# Antibody Fv variants against ribosomal protein bS20

The target is small ribosomal subunit protein bS20 from the Patescibacteria group.

Target sequence: MPIKPAAFKALRQTKKRTARNTKIRSDLEALVRRVRKTAGSDAAKAADWFRQTVKAIDRAVQRGVLKKNTAARTKSRLAKLIKSAAKR

Starting Fv: VH: QVQLVQSGAEVKKPGASVKVSCKASGYTFTNYTMNWVRQAPRQGLEWMGMIRPGDGVTRYAQKFKDRVTMTRDTSTSTVYMELSSLRSEDTAVYYCARSTDSHDTIDGMDYWGQGTLVTVSS VL: DIVMTQTPLSLSVTPGQPASISCRSSESLLAPLNWDDLYWYLHKPGQPPQLLIYLAQIRASGVPDRFSGSGSGTDFTLKISRVEAEDVGVYYCMQAKQLPATFGGGTKVEIK

Predicted complex (target, then binder):
């Protein structure tokens, strides 16, 4: 029943990776929420947040935290939201 | 000016087939998925399936899978829905409706055709 | 299939008064990055259905601001702050989280 040093390191690294990925997802959720909230009140500010959010989404896909289809759908929804708000 | 114009009303006997057309204009036809939704008398709305016009990929509700065929003609910007082995319960108004997602999913149906009444009677 | 339950089945409203329509789904409609794949349509007599609200809360283009959507997960509400004669028709919620897309049973709104 002895625990090898490699097993302890692997568990610690898994916990760190899980925490990092959770923070990345949480930060993405916050960015998306910000675009949605500002789209109705400040179109220029919403467009700035949208550009930042697209970059964060693309980074998350590169890091394997976000699937390509989820990223594409989210960008499309945010773009439509910005376009709809500008028409109001 | 997005516009979806459907073919006219049809009267069919049980066992026959019907093919309803939906001509799109005012947008890039291949960038948007097209859905078919029906409403039987005194009933709600029922989604039947969708077609992706760019490559012709279809997804059908299980209820209709064996009887429905959806096709498109990109040269005329037209989609078609064919329902076979008609029964009296297929009497309904059939709508085409555009969604803004060109993938295998739908996002919402922002433009609808005027509807096509199909009556199935003996 | 996700079952969508609407209440009430019908509403009779004095012009200028508010109306509220409830929609409940059998499964959560929350998609990745906190999108609710819930849509509201109005089916006026003699017209095709019209999209009112998409993603639970966002008014479609050209929809008056007296219409608002709220809720998340499984419980959603459409509110009309002041009902007008042109608002008569049947309101449907719809989910698009998974295929087949499914609609609620509808809520008929009419003027008293």
């Amino acid at each position: 029943m002895p625990i090898k040093p490699a097993a302890f390191k692997a568990l610690r690294q898994t916990k760190k990776r899980t925490a990092r990925n959770t923070k990345i997802r949480s930060d993405l959720e916050a960015l998306v929420r910000r675009v949605r909230k500002t789209a109705g009140s400040d179109a220029a500010k919403a467009a700035d947040w949208f550009r930042q959010t697209v970059k964060a989404i693309d980074r998350a896909v590169q890091r394997g935290v976000l699937k390509k289809n989820t990223a594409a759908r989210t960008k499309s929804r945010l773009a439509k939201l910005i376009k709809s708000a500008a028409k109001r | 000016q997005v516009q979806l114009v459907q073919s006219g009303a049809e009267v069919k006997k049980p066992g026959a087939s019907v093919k309803v057309s939906c001509k799109a204009s005012g947008y890039t036809f291949t960038n948007y998925t097209m859905n078919w939704v029906r409403q039987a008398p005194r009933q709600g709305l029922e989604w039947m399936g969708m077609i992706r016009p760019g490559d012709g990929v279809t997804r059908y509700a299980q209820k209709f899978k064996d009887r429905v065929t959806m096709t498109r003609d990109t040269s005329t910007s037209t989609v078609y829905m064919e329902l076979s082995s008609l029964r009296s319960e297929d009497t309904a108004v059939y709508y085409c409706a555009r969604s803004t997602d060109s993938h295998d999913t739908i996002d919402g149906m922002d433009y609808w055709g005027q509807g096509t009444l199909v009556t199935v009677s003996s | 299939d996700i079952v969508m339950t609407q209440t009430p089945l019908s509403l009779s409203v004095t012009p200028g008064q508010p109306a509220s329509i409830s929609c409940r789904s059998s499964e959560s409609l929350l998609a990745p990055l906190n999108w609710d794949d819930l849509y509201w349509y109005l089916h006026k007599p003699g017209q095709p259905p019209q999209l009112l609200i998409y993603l639970a809360q966002i008014r479609a283009s050209g929809v008056p601001d007296r219409f608002s959507g709220s809720g998340s997960g499984t419980d959603f509400t459409l509110k009309i702050s002041r009902v007008e004669a042109e608002d008569v028709g049947v309101y449907y919620c719809m989910q698009a989280k998974q295929l087949p897309a499914t609609f609620g049973g509808g809520t008929k709104v009419e003027i008293k």

All structures and binding outcomes here are computational predictions, and none has been measured.

## CDR-H3 and CDR-L1 at the basic helix

The first candidate combines H:Thr105Asp and H:Asp107Arg in CDR-H3 (H: and L: mark the heavy and light chains, target residues have no prefix, and each chain is numbered sequentially). It is expected to be a much weaker binder than the starting design, which remains the reference, meaning the best design so far. In the reference, H:Thr105 rests against Arg73, while H:Asp107 forms salt bridges with Arg77 and Lys80. An arginine facing these basic residues would plausibly be repelled, but the candidate has no reliable modelled pose to confirm this.

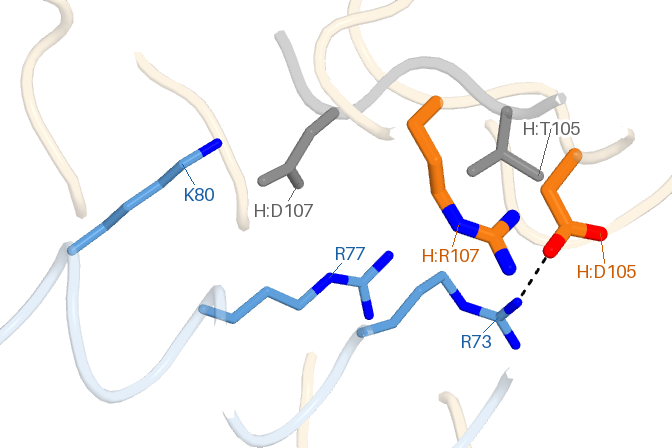
H:Thr105Asp and H:Asp107Arg near Arg73, Arg77 and Lys80, with old side chains in gray, new ones in orange and target residues in blue. Here and below, any dashes link polar atoms that lie close in one sampled model; the description keeps to bonds found in a majority of the models.

In CDR-L1, L:Trp35Phe with L:Asp37Ser is predicted to destabilize the complex severely. The tryptophan lies against Val32, Arg36, Arg77 and Leu78, and the aspartate pairs with Arg73 and Arg77. The new contacts are uncertain, although a smaller ring and a lost charge could both contribute.

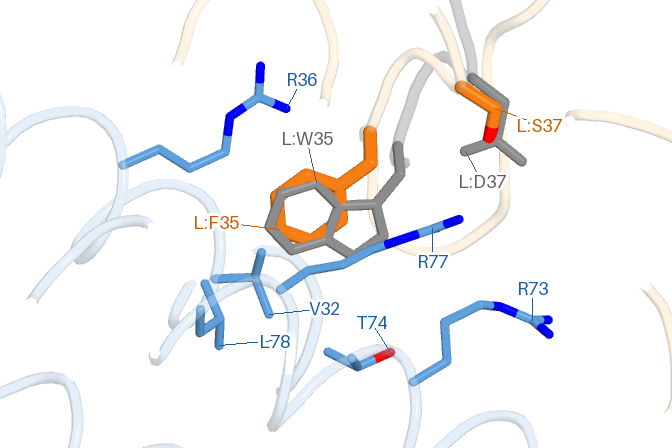
L:Trp35Phe and L:Asp37Ser beside Val32, Arg36, Arg73, Arg77 and Leu78.

For L:Pro32Tyr alone, the predicted effect is negative. This CDR-L1 proline sits against Thr70. The tyrosine cannot be placed with confidence; it may be too bulky for the site, or the loop may depend on the restricted backbone of proline.

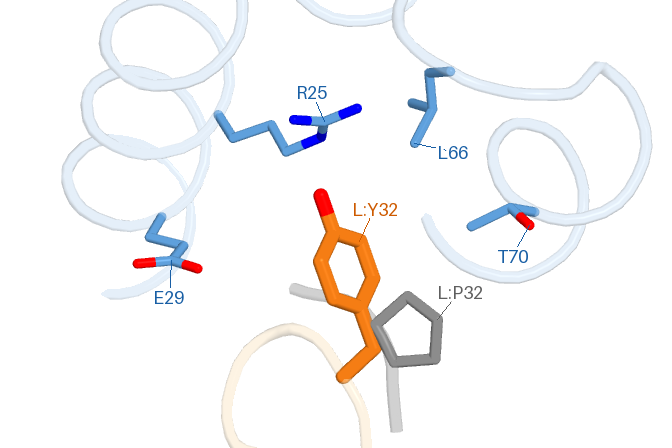
L:Pro32Tyr with Arg25, Glu29, Leu66 and Thr70.

Pairing H:Asp107His with L:Asp37Glu is predicted to diminish binding sharply. Both original aspartates engage Arg77. Histidine is mostly neutral, and glutamate carries its charge farther from the backbone, so poorer charge pairing is a reasonable inference, though no dependable structure supports it.

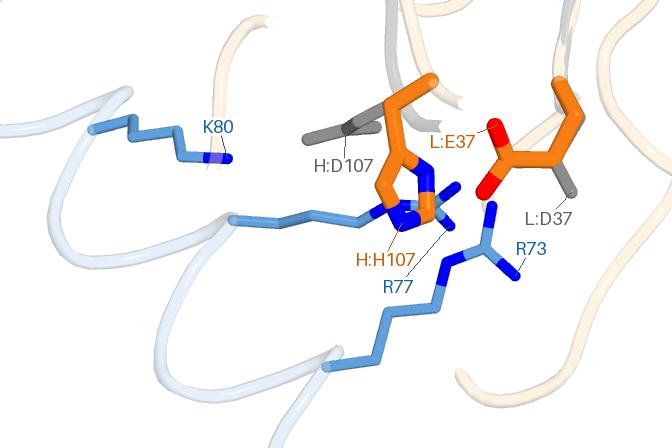
H:Asp107His and L:Asp37Glu, laid onto the reference pose, with Arg73, Arg77 and Lys80.

A candidate carrying H:Asp107Ser and L:Asn34Gly is expected to be a weaker binder. Serine cannot reproduce the salt bridges to Arg77 and Lys80. L:Asn34 has a backbone hydrogen bond with Arg36, which glycine could keep in principle, but its flexibility may loosen CDR-L1. With the binding geometry unresolved, either edit could be responsible.

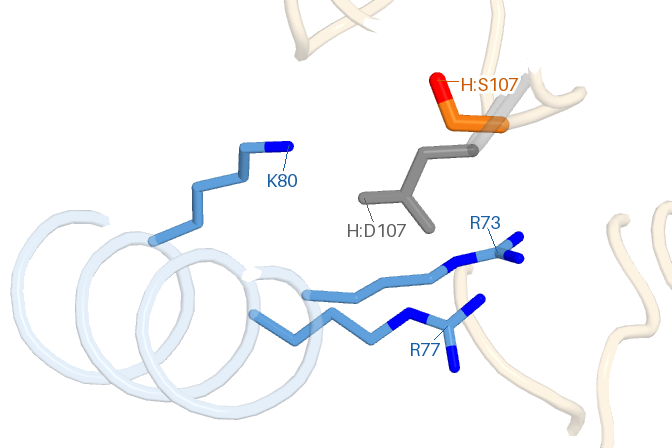
H:Asp107Ser, superimposed on the reference pose, near Arg73, Arg77 and Lys80.

## CDR-L1 and the surface around Val32 and Leu78

Together, L:Trp35Phe and L:Asp37Glu are predicted to destabilize the complex. The loss is smaller than when the same phenylalanine accompanies L:Asp37Ser. Neither candidate adopts a trustworthy pose, but the comparison suggests that keeping a negative charge near Arg73 and Arg77 is useful.

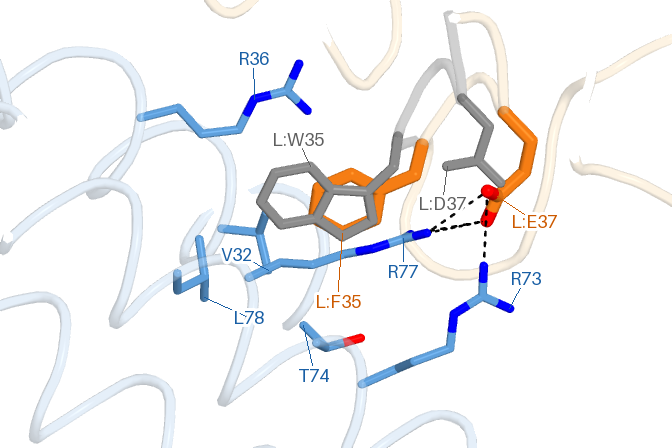
L:Trp35Phe and L:Asp37Glu among Val32, Arg36, Arg73, Arg77 and Leu78.

The predicted effect of H:Asp107Glu with L:Leu33Val is strongly negative. In the reference, L:Leu33 nestles against Leu28, Thr74 and the target loop residue Leu66. Valine might fall short of that surface, while glutamate might overshoot the position needed to pair with Arg77 and Lys80. The new arrangement is unclear, but conserving chemical class is evidently not enough for this pair.

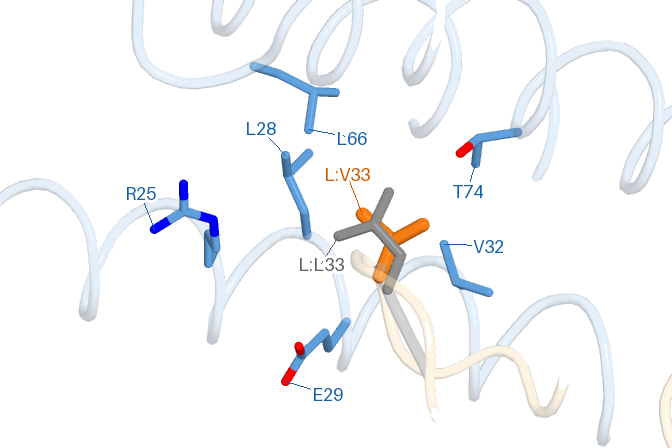
L:Leu33Val with nearby target residues, including Leu28, Leu66 and Thr74.

On its own, L:Trp35Phe is expected to give a much weaker binder. Phenylalanine remains aromatic but offers less surface than the indole, which spans Val32 and Arg36 on one helical segment and Arg77 and Leu78 on another. Although the candidate has no settled pose, this isolated edit suggests that the site needs the full indole.

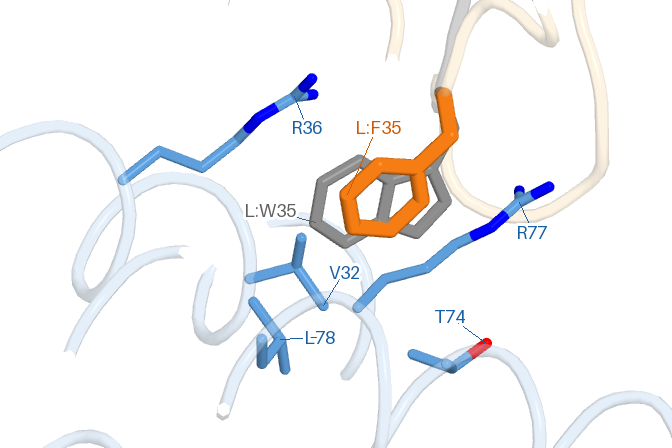
L:Trp35Phe amid Val32, Arg36, Thr74, Arg77 and Leu78.

Combining H:Asp107His with L:Trp35Phe is predicted to diminish binding greatly. Arg77 stands to lose both an acidic partner and the broad ring beside it. The replacement contacts are unknown, and because the phenylalanine is so costly alone, the histidine's share cannot be judged.

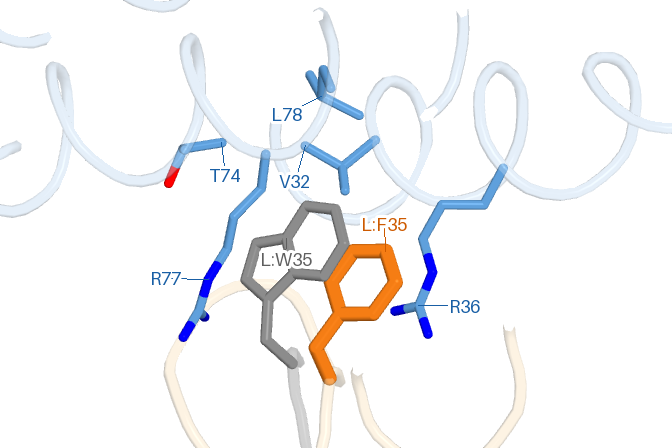
L:Trp35Phe, overlaid on the reference pose, with Val32, Arg36, Thr74, Arg77 and Leu78.

The adjacent edits L:Asn34Phe and L:Trp35Phe have a negative predicted effect, and the starting design remains the reference. Both original residues meet Arg36, one through a backbone hydrogen bond and the other by packing. The penalty is milder than for L:Trp35Phe alone, so the added ring may restore some nonpolar contact, but the model is too uncertain to show it.

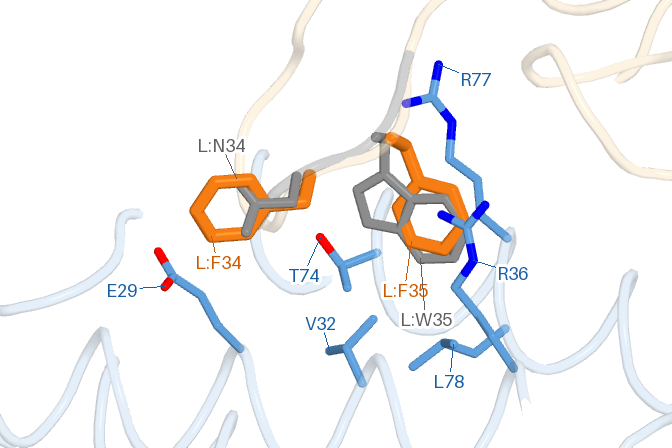
L:Asn34Phe and L:Trp35Phe alongside Glu29, Val32, Arg36, Arg77 and Leu78.

## The heavy chain near Ser76 and Lys80

A candidate with H:Thr33Tyr in CDR-H1 and H:Thr100Gln in CDR-H3 is predicted to boost binding, and it becomes the reference. Neither threonine nor tyrosine at H:33 makes lasting contact with the target. H:Thr100 lies against Lys80 and hydrogen-bonds to it, whereas the glutamine only grazes Ser76, so the edited residues' own contacts do not explain the gain.

Their surroundings do change. Arg73 gives up its backbone hydrogen bond with H:Ile106 and its salt bridge with L:Asp37, and acquires a backbone hydrogen bond with H:Ser102 and a salt bridge with H:Asp104. H:His103 also reaches Asn69. CDR-H3 may therefore be seated more favorably, although neither edit can be credited separately.

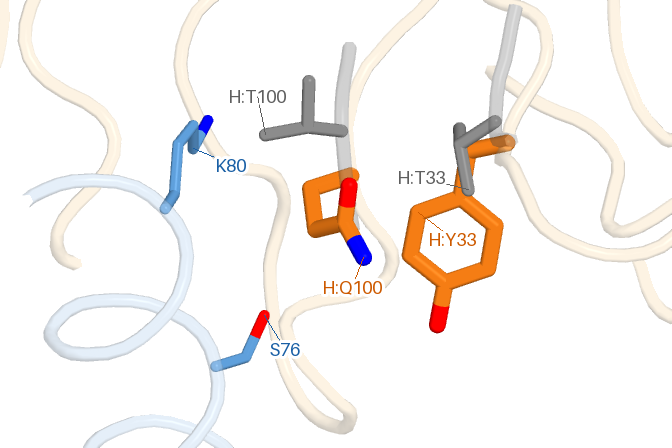
H:Thr33Tyr and H:Thr100Gln, shown with Ser76 and Lys80.

On this background, H:Gln100Asp is predicted to stabilize the complex, and it is carried forward with H:Thr33Tyr. The glutamine's marginal contact with Ser76 gives way to a salt bridge with Lys80. As the only edit, the aspartate accounts for the improvement, most likely by supplying a countercharge for the lysine.

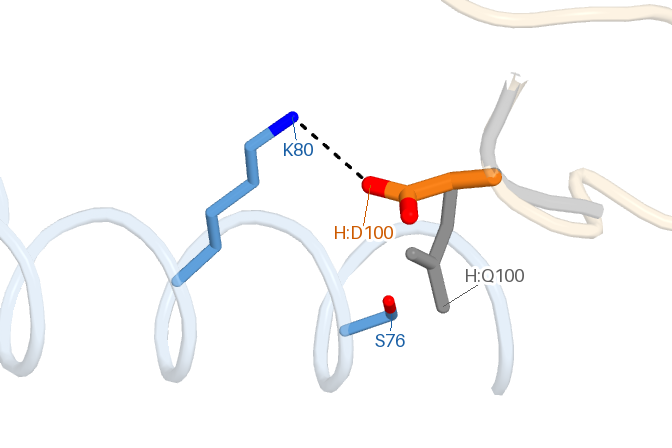
H:Gln100Asp next to Ser76 and Lys80.

## The light-chain loops and their neighbors

With L:Asp37Tyr and the framework edit L:Tyr54Glu, the candidate is expected to be a far weaker binder than the updated reference. L:Asp37 still pairs with Arg77 in that reference, while L:Tyr54 merely brushes Lys80 and Leu81. No credible pose emerges for the candidate. Exchanging a small acid for a large neutral ring may cost more than a new acid near Lys80 could return.

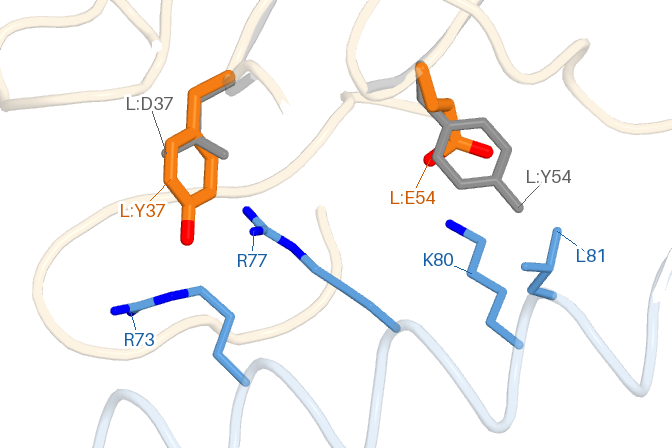
L:Asp37Tyr and L:Tyr54Glu, laid onto the reference pose, with Arg73, Arg77, Lys80 and Leu81.

L:Trp35Leu together with L:Tyr54Gln is predicted to destabilize the complex greatly. Leucine is hydrophobic but, like phenylalanine, probably too small to cover the surface between Val32 and Leu78. Its placement is uncertain, and removing the tyrosine from the edge of the interface may add to the loss.

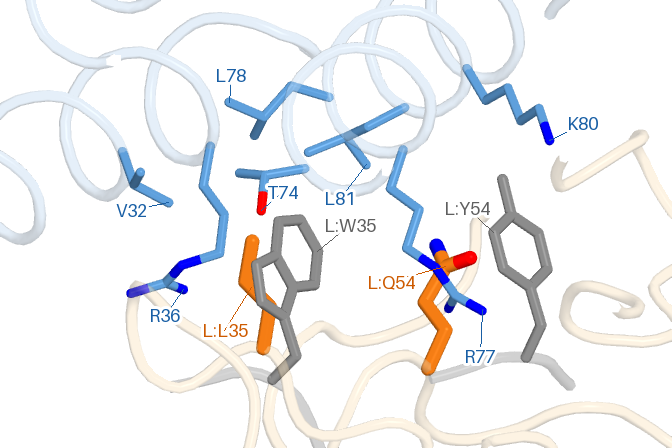
L:Trp35Leu and L:Tyr54Gln near Val32, Arg36, Arg77, Leu78, Lys80 and Leu81.

For H:Asp107Trp with L:Trp35Phe, the predicted effect is strongly negative. H:Asp107 now bridges only to Arg77, and tryptophan would replace that charge with bulk. Without a dependable pose, this cost cannot be distinguished from that of shrinking the ring at L:35.

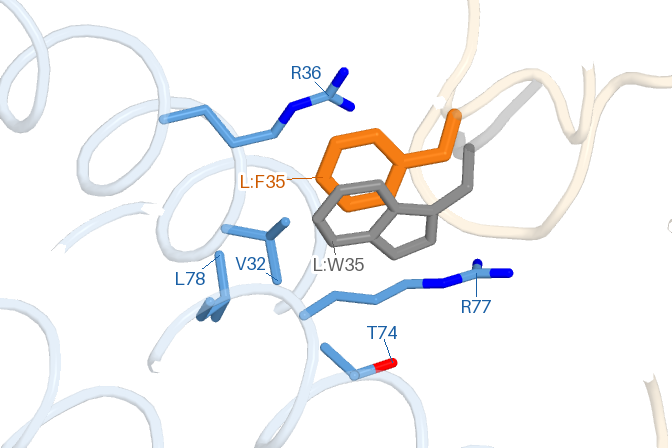
L:Trp35Phe, placed in the reference pose, beside Val32, Arg36, Thr74, Arg77 and Leu78.

Introducing L:Asp36Ile in CDR-L1 and L:Gln57Glu in CDR-L2 is predicted to boost binding, and both edits are kept. L:Gln57 only skims Arg36, whereas the similarly sized glutamate forms a salt bridge with it. Position L:36 has no persistent target contact before or after. Nearby, L:Trp35 gains a hydrogen bond to Thr74, and L:Asn34 loses its backbone hydrogen bond with Arg36. The new charge pair is a plausible cause, but an indirect contribution from the isoleucine cannot be excluded.

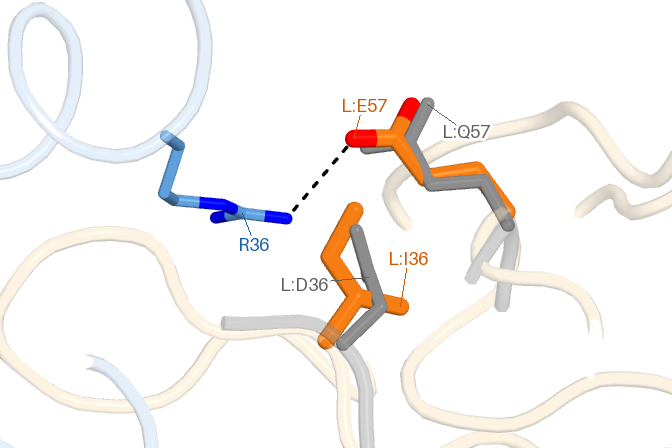
L:Asp36Ile and L:Gln57Glu, shown with Arg36.

## The interface as a whole

The best design overall carries H:Thr33Tyr, H:Thr100Asp, L:Asp36Ile and L:Gln57Glu, and is expected to be a much stronger binder than the starting Fv. Its interface is modelled with confidence.

Final Fv: VH: QVQLVQSGAEVKKPGASVKVSCKASGYTFTNYYMNWVRQAPRQGLEWMGMIRPGDGVTRYAQKFKDRVTMTRDTSTSTVYMELSSLRSEDTAVYYCARSDDSHDTIDGMDYWGQGTLVTVSS VL: DIVMTQTPLSLSVTPGQPASISCRSSESLLAPLNWIDLYWYLHKPGQPPQLLIYLAEIRASGVPDRFSGSGSGTDFTLKISRVEAEDVGVYYCMQAKQLPATFGGGTKVEIK

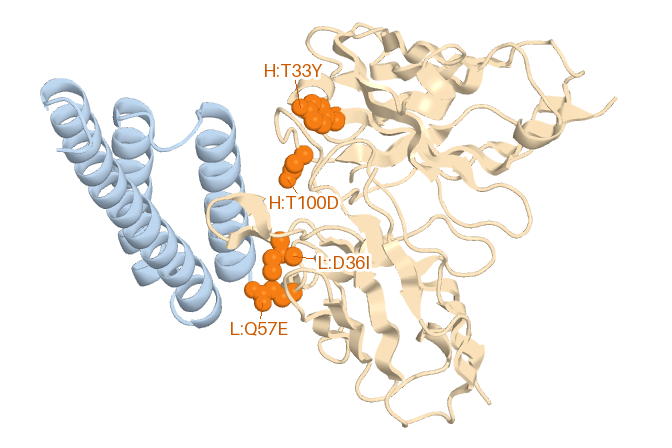
The final complex, with the target in pale blue, the binder in pale orange and side chains that differ from the start as orange spheres.

The predictions favor a binder that meets the basic helices of bS20 with well-placed acids: H:Asp100 at Lys80, H:Asp104 at Arg73, H:Asp107 and L:Asp37 at Arg77, and L:Glu57 at Arg36. Of these, only H:Asp100 is supported by an isolated edit. They also favor a nonpolar center, with the full indole of L:Trp35 between Val32 and Leu78, L:Leu33 against Leu28 and Leu66, and the compact L:Pro32 at Thr70. H:His103, L:Leu55 and L:Ile58 extend this packing.

The predictions argue against shrinking L:Trp35 or putting tyrosine at L:32. On the less direct evidence of paired edits, they also disfavor shortening L:Leu33 or replacing the aspartates at H:107 and L:37, even with glutamate. This surface appears to select for the reach of a side chain as well as its charge.